Scientist: The target is UPF0235 protein EOO59_01235 from Cytophagales: MTLHLHAKPNARRNQLLPGPDGRWTVRLAAPPQAGQANAELLAFLAGVFGVPKRDVQLLSGHAAPFKKVEIRGLSDEAGTQLLARYGP

The starting nanobody, numbered sequentially along its chain, is: QVQLVESGGGMVQPGGSLRLSCAASGFTFSKSEMSWVRRAPGKGPEWVSTIDLDGGDTDYADSVKGRFTISRDNAKNTLYLQMNSLKPEDTALYYCAKEPDNGNPYLHYWGQGTQVTVSS

The predicted pose of the binder on its target:
Amino acid sequence: MTLHLHAKPNARRNQLLPGPDGRWTVRLAAPPQAGQANAELLAFLAGVFGVPKRDVQLLSGHAAPFKKVEIRGLSDEAGTQLLARYGP
Amino acid sequence: QVQLVESGGGMVQPGGSLRLSCAASGFTFSKSEMSWVRRAPGKGPEWVSTIDLDGGDTDYADSVKGRFTISRDNAKNTLYLQMNSLKPEDTALYYCAKEPDNGNPYLHYWGQGTQVTVSS
Repeated sequence: MTLHLHAKPNARRNQLLPGPDGRWTVRLAAPPQAGQANAELLAFLAGVFGVPKRDVQLLSGHAAPFKKVEIRGLSDEAGTQLLARYGP
Repeated sequence: QVQLVESGGGMVQPGGSLRLSCAASGFTFSKSEMSWVRRAPGKGPEWVSTIDLDGGDTDYADSVKGRFTISRDNAKNTLYLQMNSLKPEDTALYYCAKEPDNGNPYLHYWGQGTQVTVSS
């Protein structure tokens, strides 16, 4: 499964929020520097989708707020059902 | 039982302003982060803004930053969204939302929504 995100660092806690045009917004409890936000993002998404951290990989956006993340070991249907919890 | 009731929607012209309210009950409002989410016609939901427990930390979607202001009154158990410089693309059903108290990081509780329509 591939997920398109807008990452917002320096939040009080991690949140996965719906965003425009099929993108998701992720607020991260980490500073943006030295890969800290990226590491927090991958760990957070592993918990959300119930997969090992090694199955969550940043595909693009290492230095940019718009990121593409791969979630391995999860079908698109199963991932879509999990994401349905995050909106009306 | 958690209840969230949005109000203050209506029809306005581009450039206009509206103030949305959300009356909250059934939980300790002052201990909950609160959010606004909107759903435009034929679109999926879009997060708009989040406010922390005491109003000291706020965050906004890029599309509304500088135009919308989230606030709260913990004495009245009420969440607000001041919307200025409204554009046609702001037309949507606006929901007040909160996460469950069990630490799960998703917006689980939603009101019925209040309609905002921005057109000439």

Colleague: All the structures and outcomes here are computed predictions, and none has been confirmed by experiment.

Scientist: The first design makes E33Y in CDR1, where the binder's Glu33 lies against target Arg13 and forms a salt bridge with it. How does tyrosine fare?

Colleague: It ranks far higher than the start and becomes the working design. Tyr33 still rests on Arg13, without the salt bridge. Elsewhere, binder Asp57 gains a hydrogen bond to the backbone of target Arg12, and binder Asp59 settles against target Arg27. An aromatic ring may suit the flat, charged end of arginine better here than a carboxylate does.

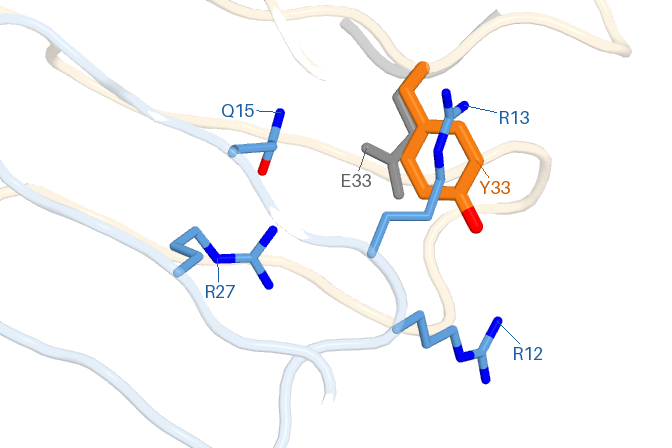
E33Y is shown with the old side chain in gray, the new one in orange, and target Arg12, Arg13, Gln15 and Arg27 in blue. Dashes in these pictures mark polar contacts in a single prediction; the text goes by what most predictions agree on, which may be fewer bonds.

Scientist: In CDR2, Asp52 touches target Arg12 and pairs with its charge. What does D52N do?

Colleague: That substitution is predicted to be damaging, so Asp52 stays. Asn52 only grazes Arg12. Since asparagine is nearly the same size as aspartate, the missing negative charge is the likely cause.

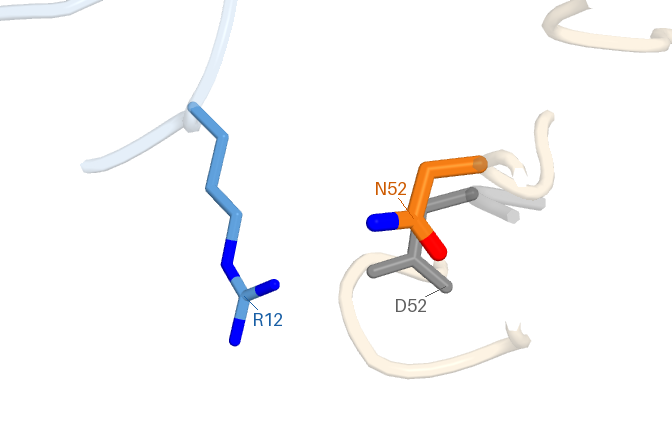
D52N is shown beside target Arg12.

Scientist: What about Y106G and L107Y together in CDR3? In the working design, Tyr106 contacts target Val48 and Tyr86 and hydrogen-bonds to the Val48 backbone, while Leu107 touches target Leu17.

Colleague: The pair ranks higher, and both are carried forward. Gly106 just brushes target Arg85 and Tyr86, Tyr107 has only faint contact with Arg85, and binder Trp47 loses its packing against target Arg27. These sparser contacts don't explain the gain. Glycine might let the loop adopt an easier shape, but neither substitution can be credited alone.

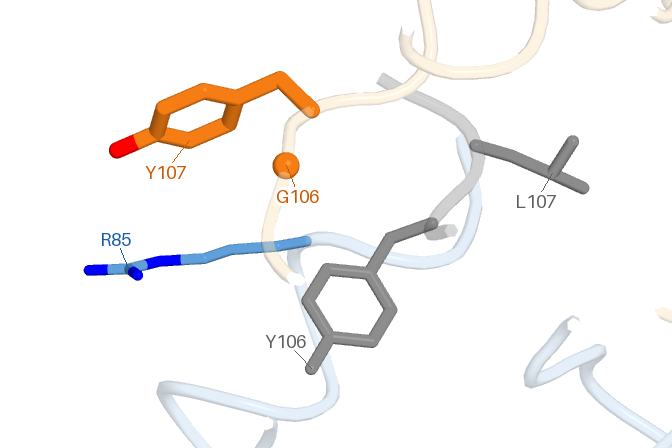
Y106G and L107Y appear near target Arg85, with the old binder laid onto the new pose.

Scientist: Asn104, also in CDR3, has no consistent contact with the target. What happens with N104D?

Colleague: It is predicted to be tolerated, ranking about the same, and the working design keeps Asn104. Asp104 finds no lasting partner either, which may be why it matters little. Elsewhere, binder Trp110 gains contact with target Tyr86, while binder Val37 leaves target Pro88 and binder Glu99 loses its salt bridge to target Arg13.

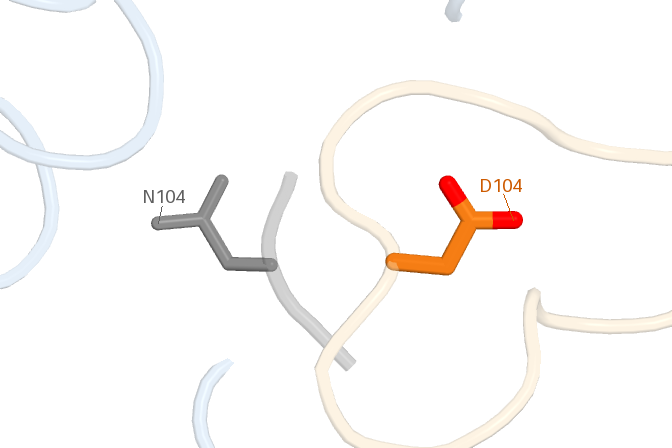
N104D is shown with no target residue close enough to draw.

Scientist: Binder Tyr33 rests on target Arg13. How does Y33E, which restores the starting residue, compare now that CDR3 has changed?

Colleague: It ranks far lower, and tyrosine is retained. Glu33 touches Arg13 and restores the salt bridge, but binder Thr50 loses its contacts with target Gln15 and Arg27. Both directions of this swap suggest that the ring's broad surface is worth more here than a charge pair.

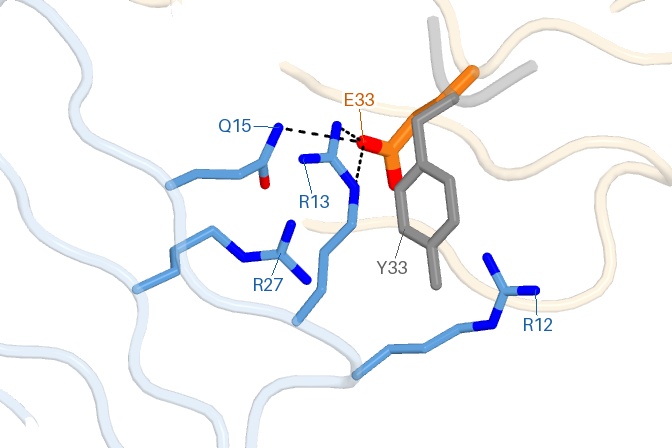
Y33E is shown among target Arg12, Arg13, Gln15 and Arg27.

Scientist: And D101Q? Asp101 in CDR3 makes no stable contact with the target.

Colleague: The ranking is essentially unchanged, so the working design stays as it is. Gln101 also lacks a steady partner, although binder Pro105 gains contact with target Phe44. The charge at position 101 seems dispensable, probably because it pairs with nothing across the interface.

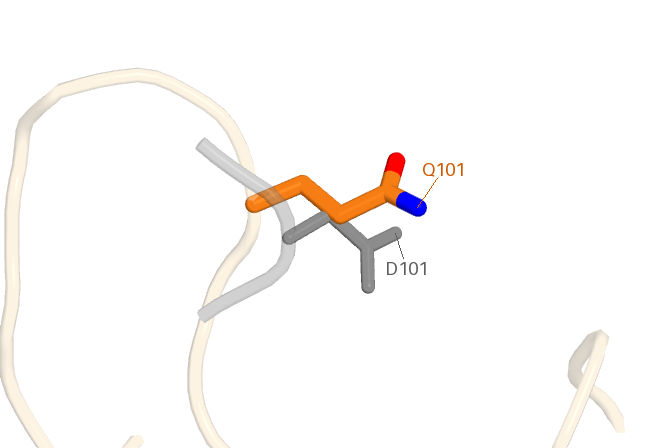
D101Q is shown without target residues, as none lies near enough.

Scientist: Glu99 in the same loop forms a salt bridge with target Arg13. What is predicted for E99Q?

Colleague: This design ranks lower and is set aside. Gln99 hydrogen-bonds to target Gln15 but cannot make the salt bridge. Binder Thr50 also loses its contacts with target Gln15 and Arg27, and binder Asp52 no longer presses against target Arg12. Glutamine keeps the reach of glutamate, so charge appears to be what counts.

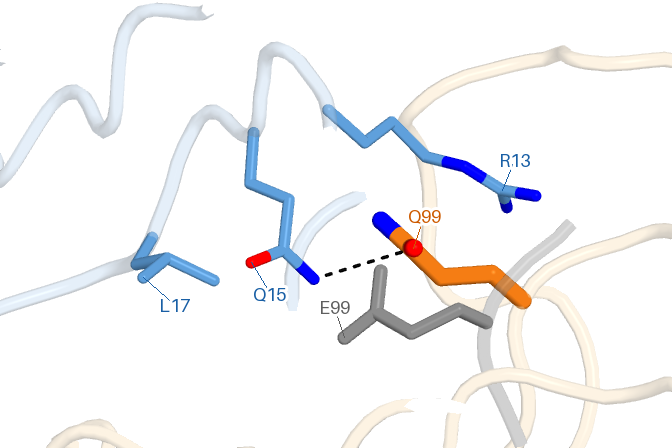
E99Q is shown with target Arg13, Gln15 and Leu17.

Scientist: Pro105 in CDR3 only skims target Tyr86. How does P105N do?

Colleague: It comes out about level with the working design, which keeps proline. Asn105 has no persistent target contact, while binder His108 gains a hydrogen bond to the backbone of target Arg85. Proline's rigid ring does not seem essential in this setting.

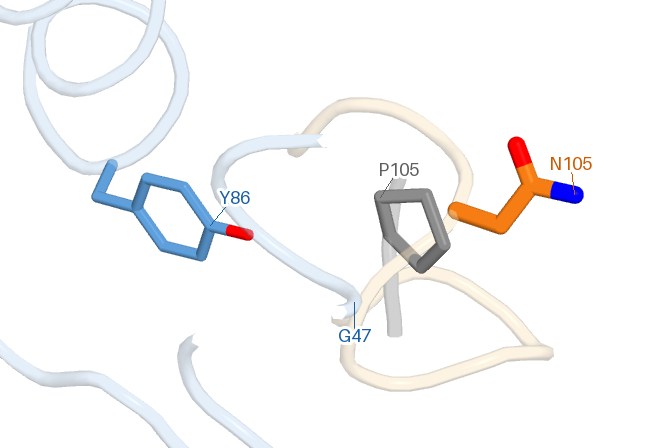
P105N is shown near target Gly47 and Tyr86.

Scientist: Back in CDR2, Asp57 lies against target Arg12, hydrogen-bonds to its backbone and forms a salt bridge with target Arg27. What follows from D57R?

Colleague: The substitution is predicted to be very damaging and is not kept. Arg57 still touches Arg12 and finds a hydrogen bond to the backbone of target Asn10. However, the salt bridge is gone, as are binder Thr50's contacts with target Gln15 and Arg27. A positive side chain near two target arginines probably meets repulsion.

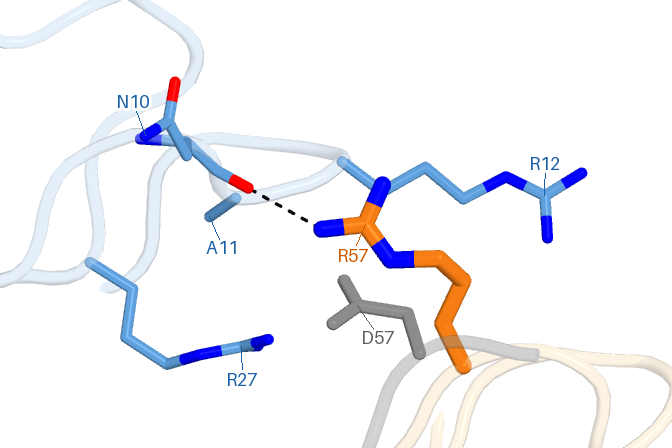
D57R is shown with target Asn10, Ala11, Arg12 and Arg27.

Scientist: Thr50 in CDR2 hydrogen-bonds to target Gln15 and sits against target Arg27. Where does T50D rank?

Colleague: Far lower, so threonine remains. Asp50 keeps the Gln15 hydrogen bond and adds a salt bridge to Arg27, while binder Glu46 and Trp47 gain contacts. Around target Arg12, binder Asp52 loses its packing, Asp54 loses its salt bridge, and Asp57 trades a backbone hydrogen bond for a salt bridge. This mixture gives no clear explanation. One possibility is that stripping water from a carboxylate at position 50 costs more than its new charge pair returns.

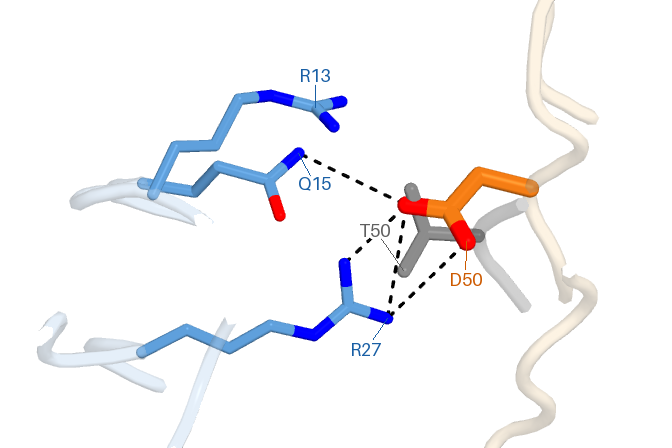
T50D is shown beside target Arg13, Gln15 and Arg27.

Scientist: Consider D54S with D57T. Binder Asp54 forms a salt bridge with target Arg12, and binder Asp57 contacts both Arg12 and target Arg27. How does that design compare?

Colleague: Together they are predicted to be strongly damaging, and both aspartates stay. Ser54 has no steady contact, while Thr57 touches and hydrogen-bonds to Arg12. Binder Thr50 and Asp52 lose contacts too, although binder Asp62 gains a salt bridge to target Lys8. Removing two negative charges from beside a basic patch is a plausible cause, but their separate shares are unknown.

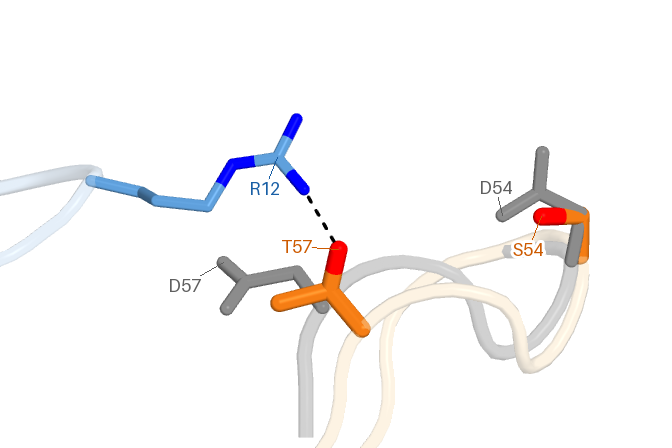
D54S and D57T appear near target Arg12, with the old binder laid onto the new pose.

Scientist: Binder Asp52 still has its packing and salt bridge with target Arg12. What does D52N do in the working design that now carries Gly106 and Tyr107?

Colleague: Here it ranks far lower and is again left out. Asn52 makes no stable target contact, and binder Asp54 loses its own salt bridge to Arg12. New salt bridges, from binder Asp57 to Arg12 and from binder Asp62 to target Lys8, apparently cannot replace the charge at position 52.

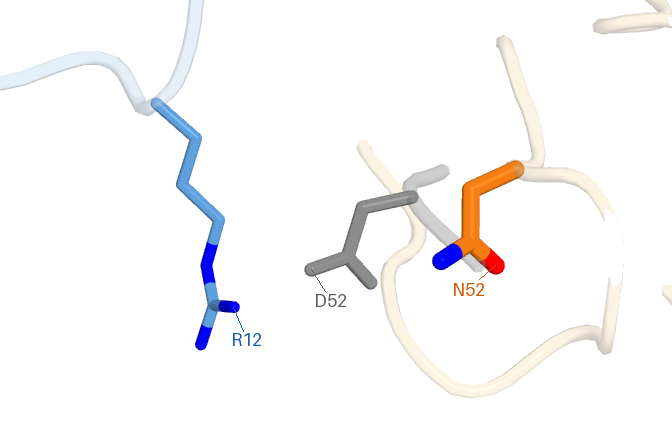
D52N is shown with target Arg12 in the design carrying Gly106 and Tyr107.

Scientist: And D52I, which replaces the same partner of target Arg12 with a branched hydrocarbon?

Colleague: It is predicted to be severely damaging, leaving the working design unchanged. The binder cannot be placed on the target with confidence, so there are no new contacts to interpret. Like asparagine, isoleucine is uncharged, which fits a need for an acid here.

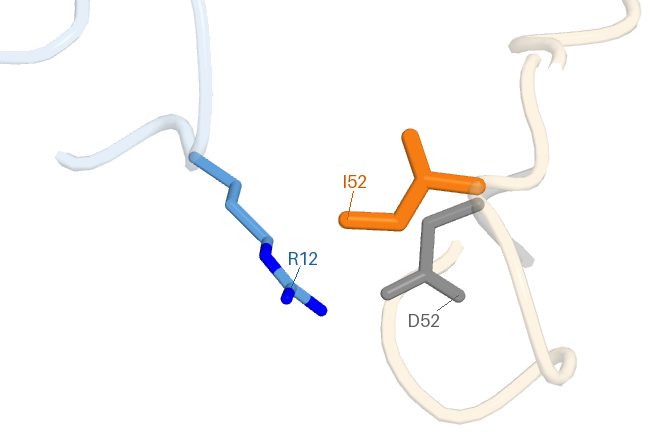
D52I is shown next to target Arg12.

Scientist: D57F puts an aromatic ring where binder Asp57 meets target Arg12 and Arg27. What is the result?

Colleague: The design ranks much lower and is dropped. Its modelled arrangement is too uncertain to assign contacts. Phenylalanine's side chain can supply neither the salt bridge nor the hydrogen bond, so nearby arginines alone seem insufficient to make a ring favorable.

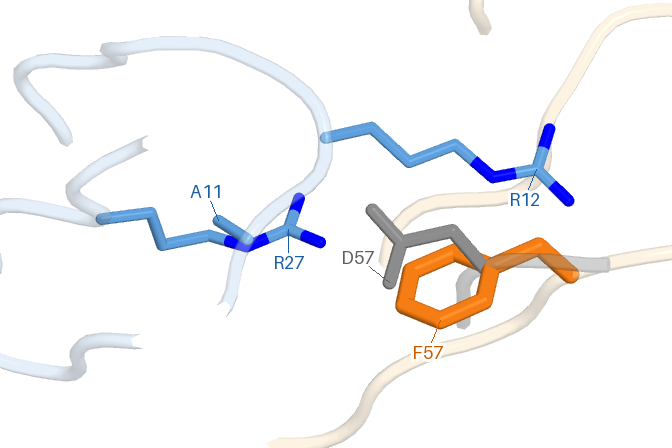
D57F is shown with target Ala11, Arg12 and Arg27.

Scientist: What about D57K, with lysine replacing that same link to target Arg12 and Arg27?

Colleague: Lysine also ranks far lower, and Asp57 stays. Lys57 touches Arg12 and hydrogen-bonds to the backbone of target Asn10, as arginine did, while binder Thr50, Asp52 and Asp54 each lose a contact. Every replacement tried at position 57 removes the acid facing Arg27, which is probably the shared problem. A positive charge may add repulsion.

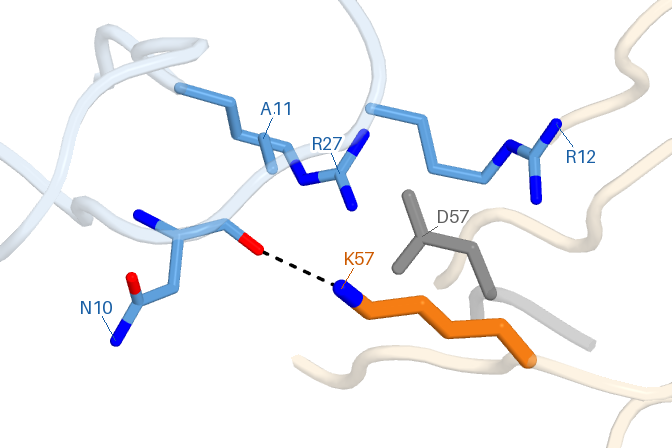
D57K is shown among target Asn10, Ala11, Arg12 and Arg27.

Scientist: Asp59 in CDR2 forms salt bridges with target Lys8 and Arg27, and also rests against the latter. How does D59L fare?

Colleague: It is predicted to be highly damaging and is not adopted. No reliable pose emerges. Leucine branches much like aspartate but is nonpolar, so it would presumably leave both positive groups without their shared partner.

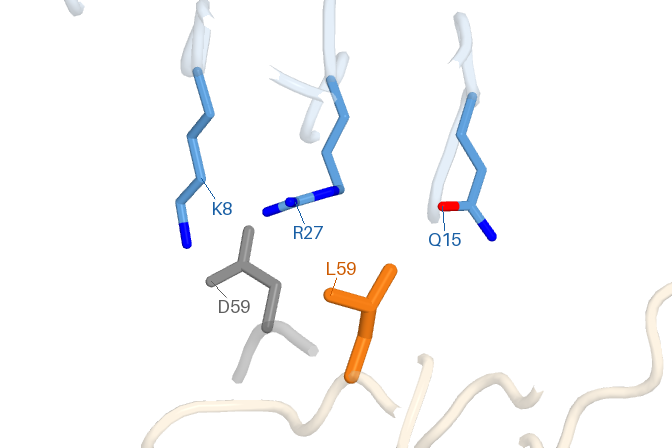
D59L is shown with target Lys8, Gln15 and Arg27.

Scientist: E99R changes the CDR3 glutamate that pairs with target Arg13. Where does that land?

Colleague: Far below the working design, which keeps Glu99. The predicted complex is too doubtful to describe. Arg99 would put a positive charge near Arg13, and together with the milder loss for glutamine, this suggests that removing the charge hurts and reversing it hurts more.

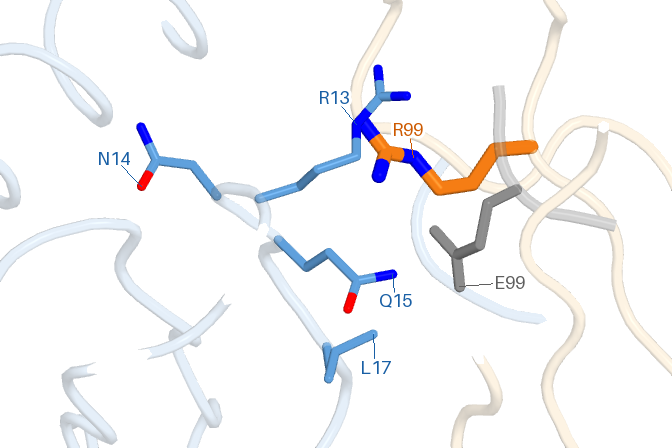
E99R is shown beside target Arg13, Asn14, Gln15 and Leu17.

Scientist: His108 in CDR3 makes glancing contact with target Arg85. What does H108E do?

Colleague: It is predicted to be advantageous and joins the working design. Glu108 itself has no steady target contact, but binder Pro105 now meets target Phe44, and binder Trp110 meets target Tyr86. Meanwhile, binder Asp52, Asp54 and Asp57 each lose a contact with target Arg12. The loop may sit better against the target's helices, or the acid may feel a distant attraction to Arg85, but the contacts don't settle the reason.

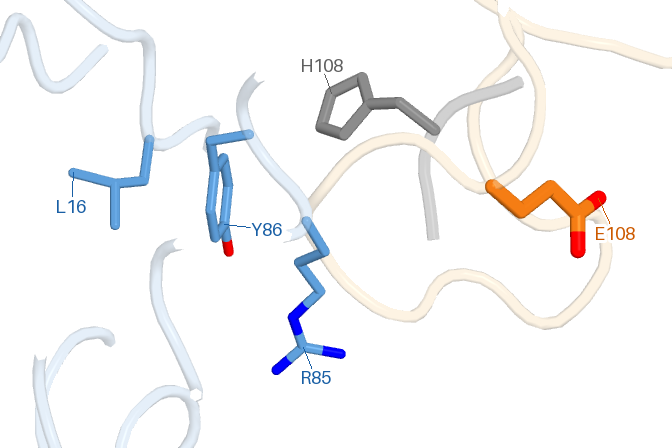
H108E is shown with target Leu16, Arg85 and Tyr86.

Scientist: Which design ranks highest overall?

Colleague: The one carrying E33Y, Y106G, L107Y and H108E. It ranks far higher than the start, and its interface is predicted with confidence. Its sequence is: QVQLVESGGGMVQPGGSLRLSCAASGFTFSKSYMSWVRRAPGKGPEWVSTIDLDGGDTDYADSVKGRFTISRDNAKNTLYLQMNSLKPEDTALYYCAKEPDNGNPGYEYWGQGTQVTVSS

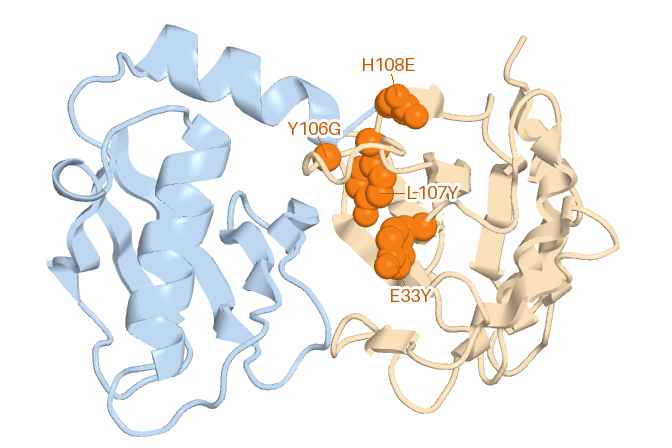
The whole final complex has the target in pale blue and the binder in pale orange, with side chains that differ from the start as orange spheres.

Scientist: So what does this target want from a binder?

Colleague: The predictions favor well-placed acids facing its basic residues: binder Asp52 for target Arg12, Asp57 for Arg27, Asp59 for Lys8 and Arg27, and Glu99 for Arg13. They also favor tyrosine at binder position 33, against target Arg13, and a small, neutral threonine at 50, beside target Gln15 and Arg27.

In CDR3 they prefer Gly106 with Tyr107, plus Glu108. In the final model, binder Tyr107 lies against target Tyr86 and shares a backbone hydrogen bond with target Arg85. The framework adds nonpolar contacts, with Trp47 on target Leu17, Pro18 and Thr25, and Trp110 on target Tyr86, Gly87 and Pro88, though neither tryptophan is varied here. Binder positions 101, 104 and 105 each tolerate the one substitution tried.

The predictions argue against neutralizing or reversing the paired acids, or replacing them with hydrophobic residues. They also disfavor an acid at binder position 33 or 50, even though each forms a salt bridge.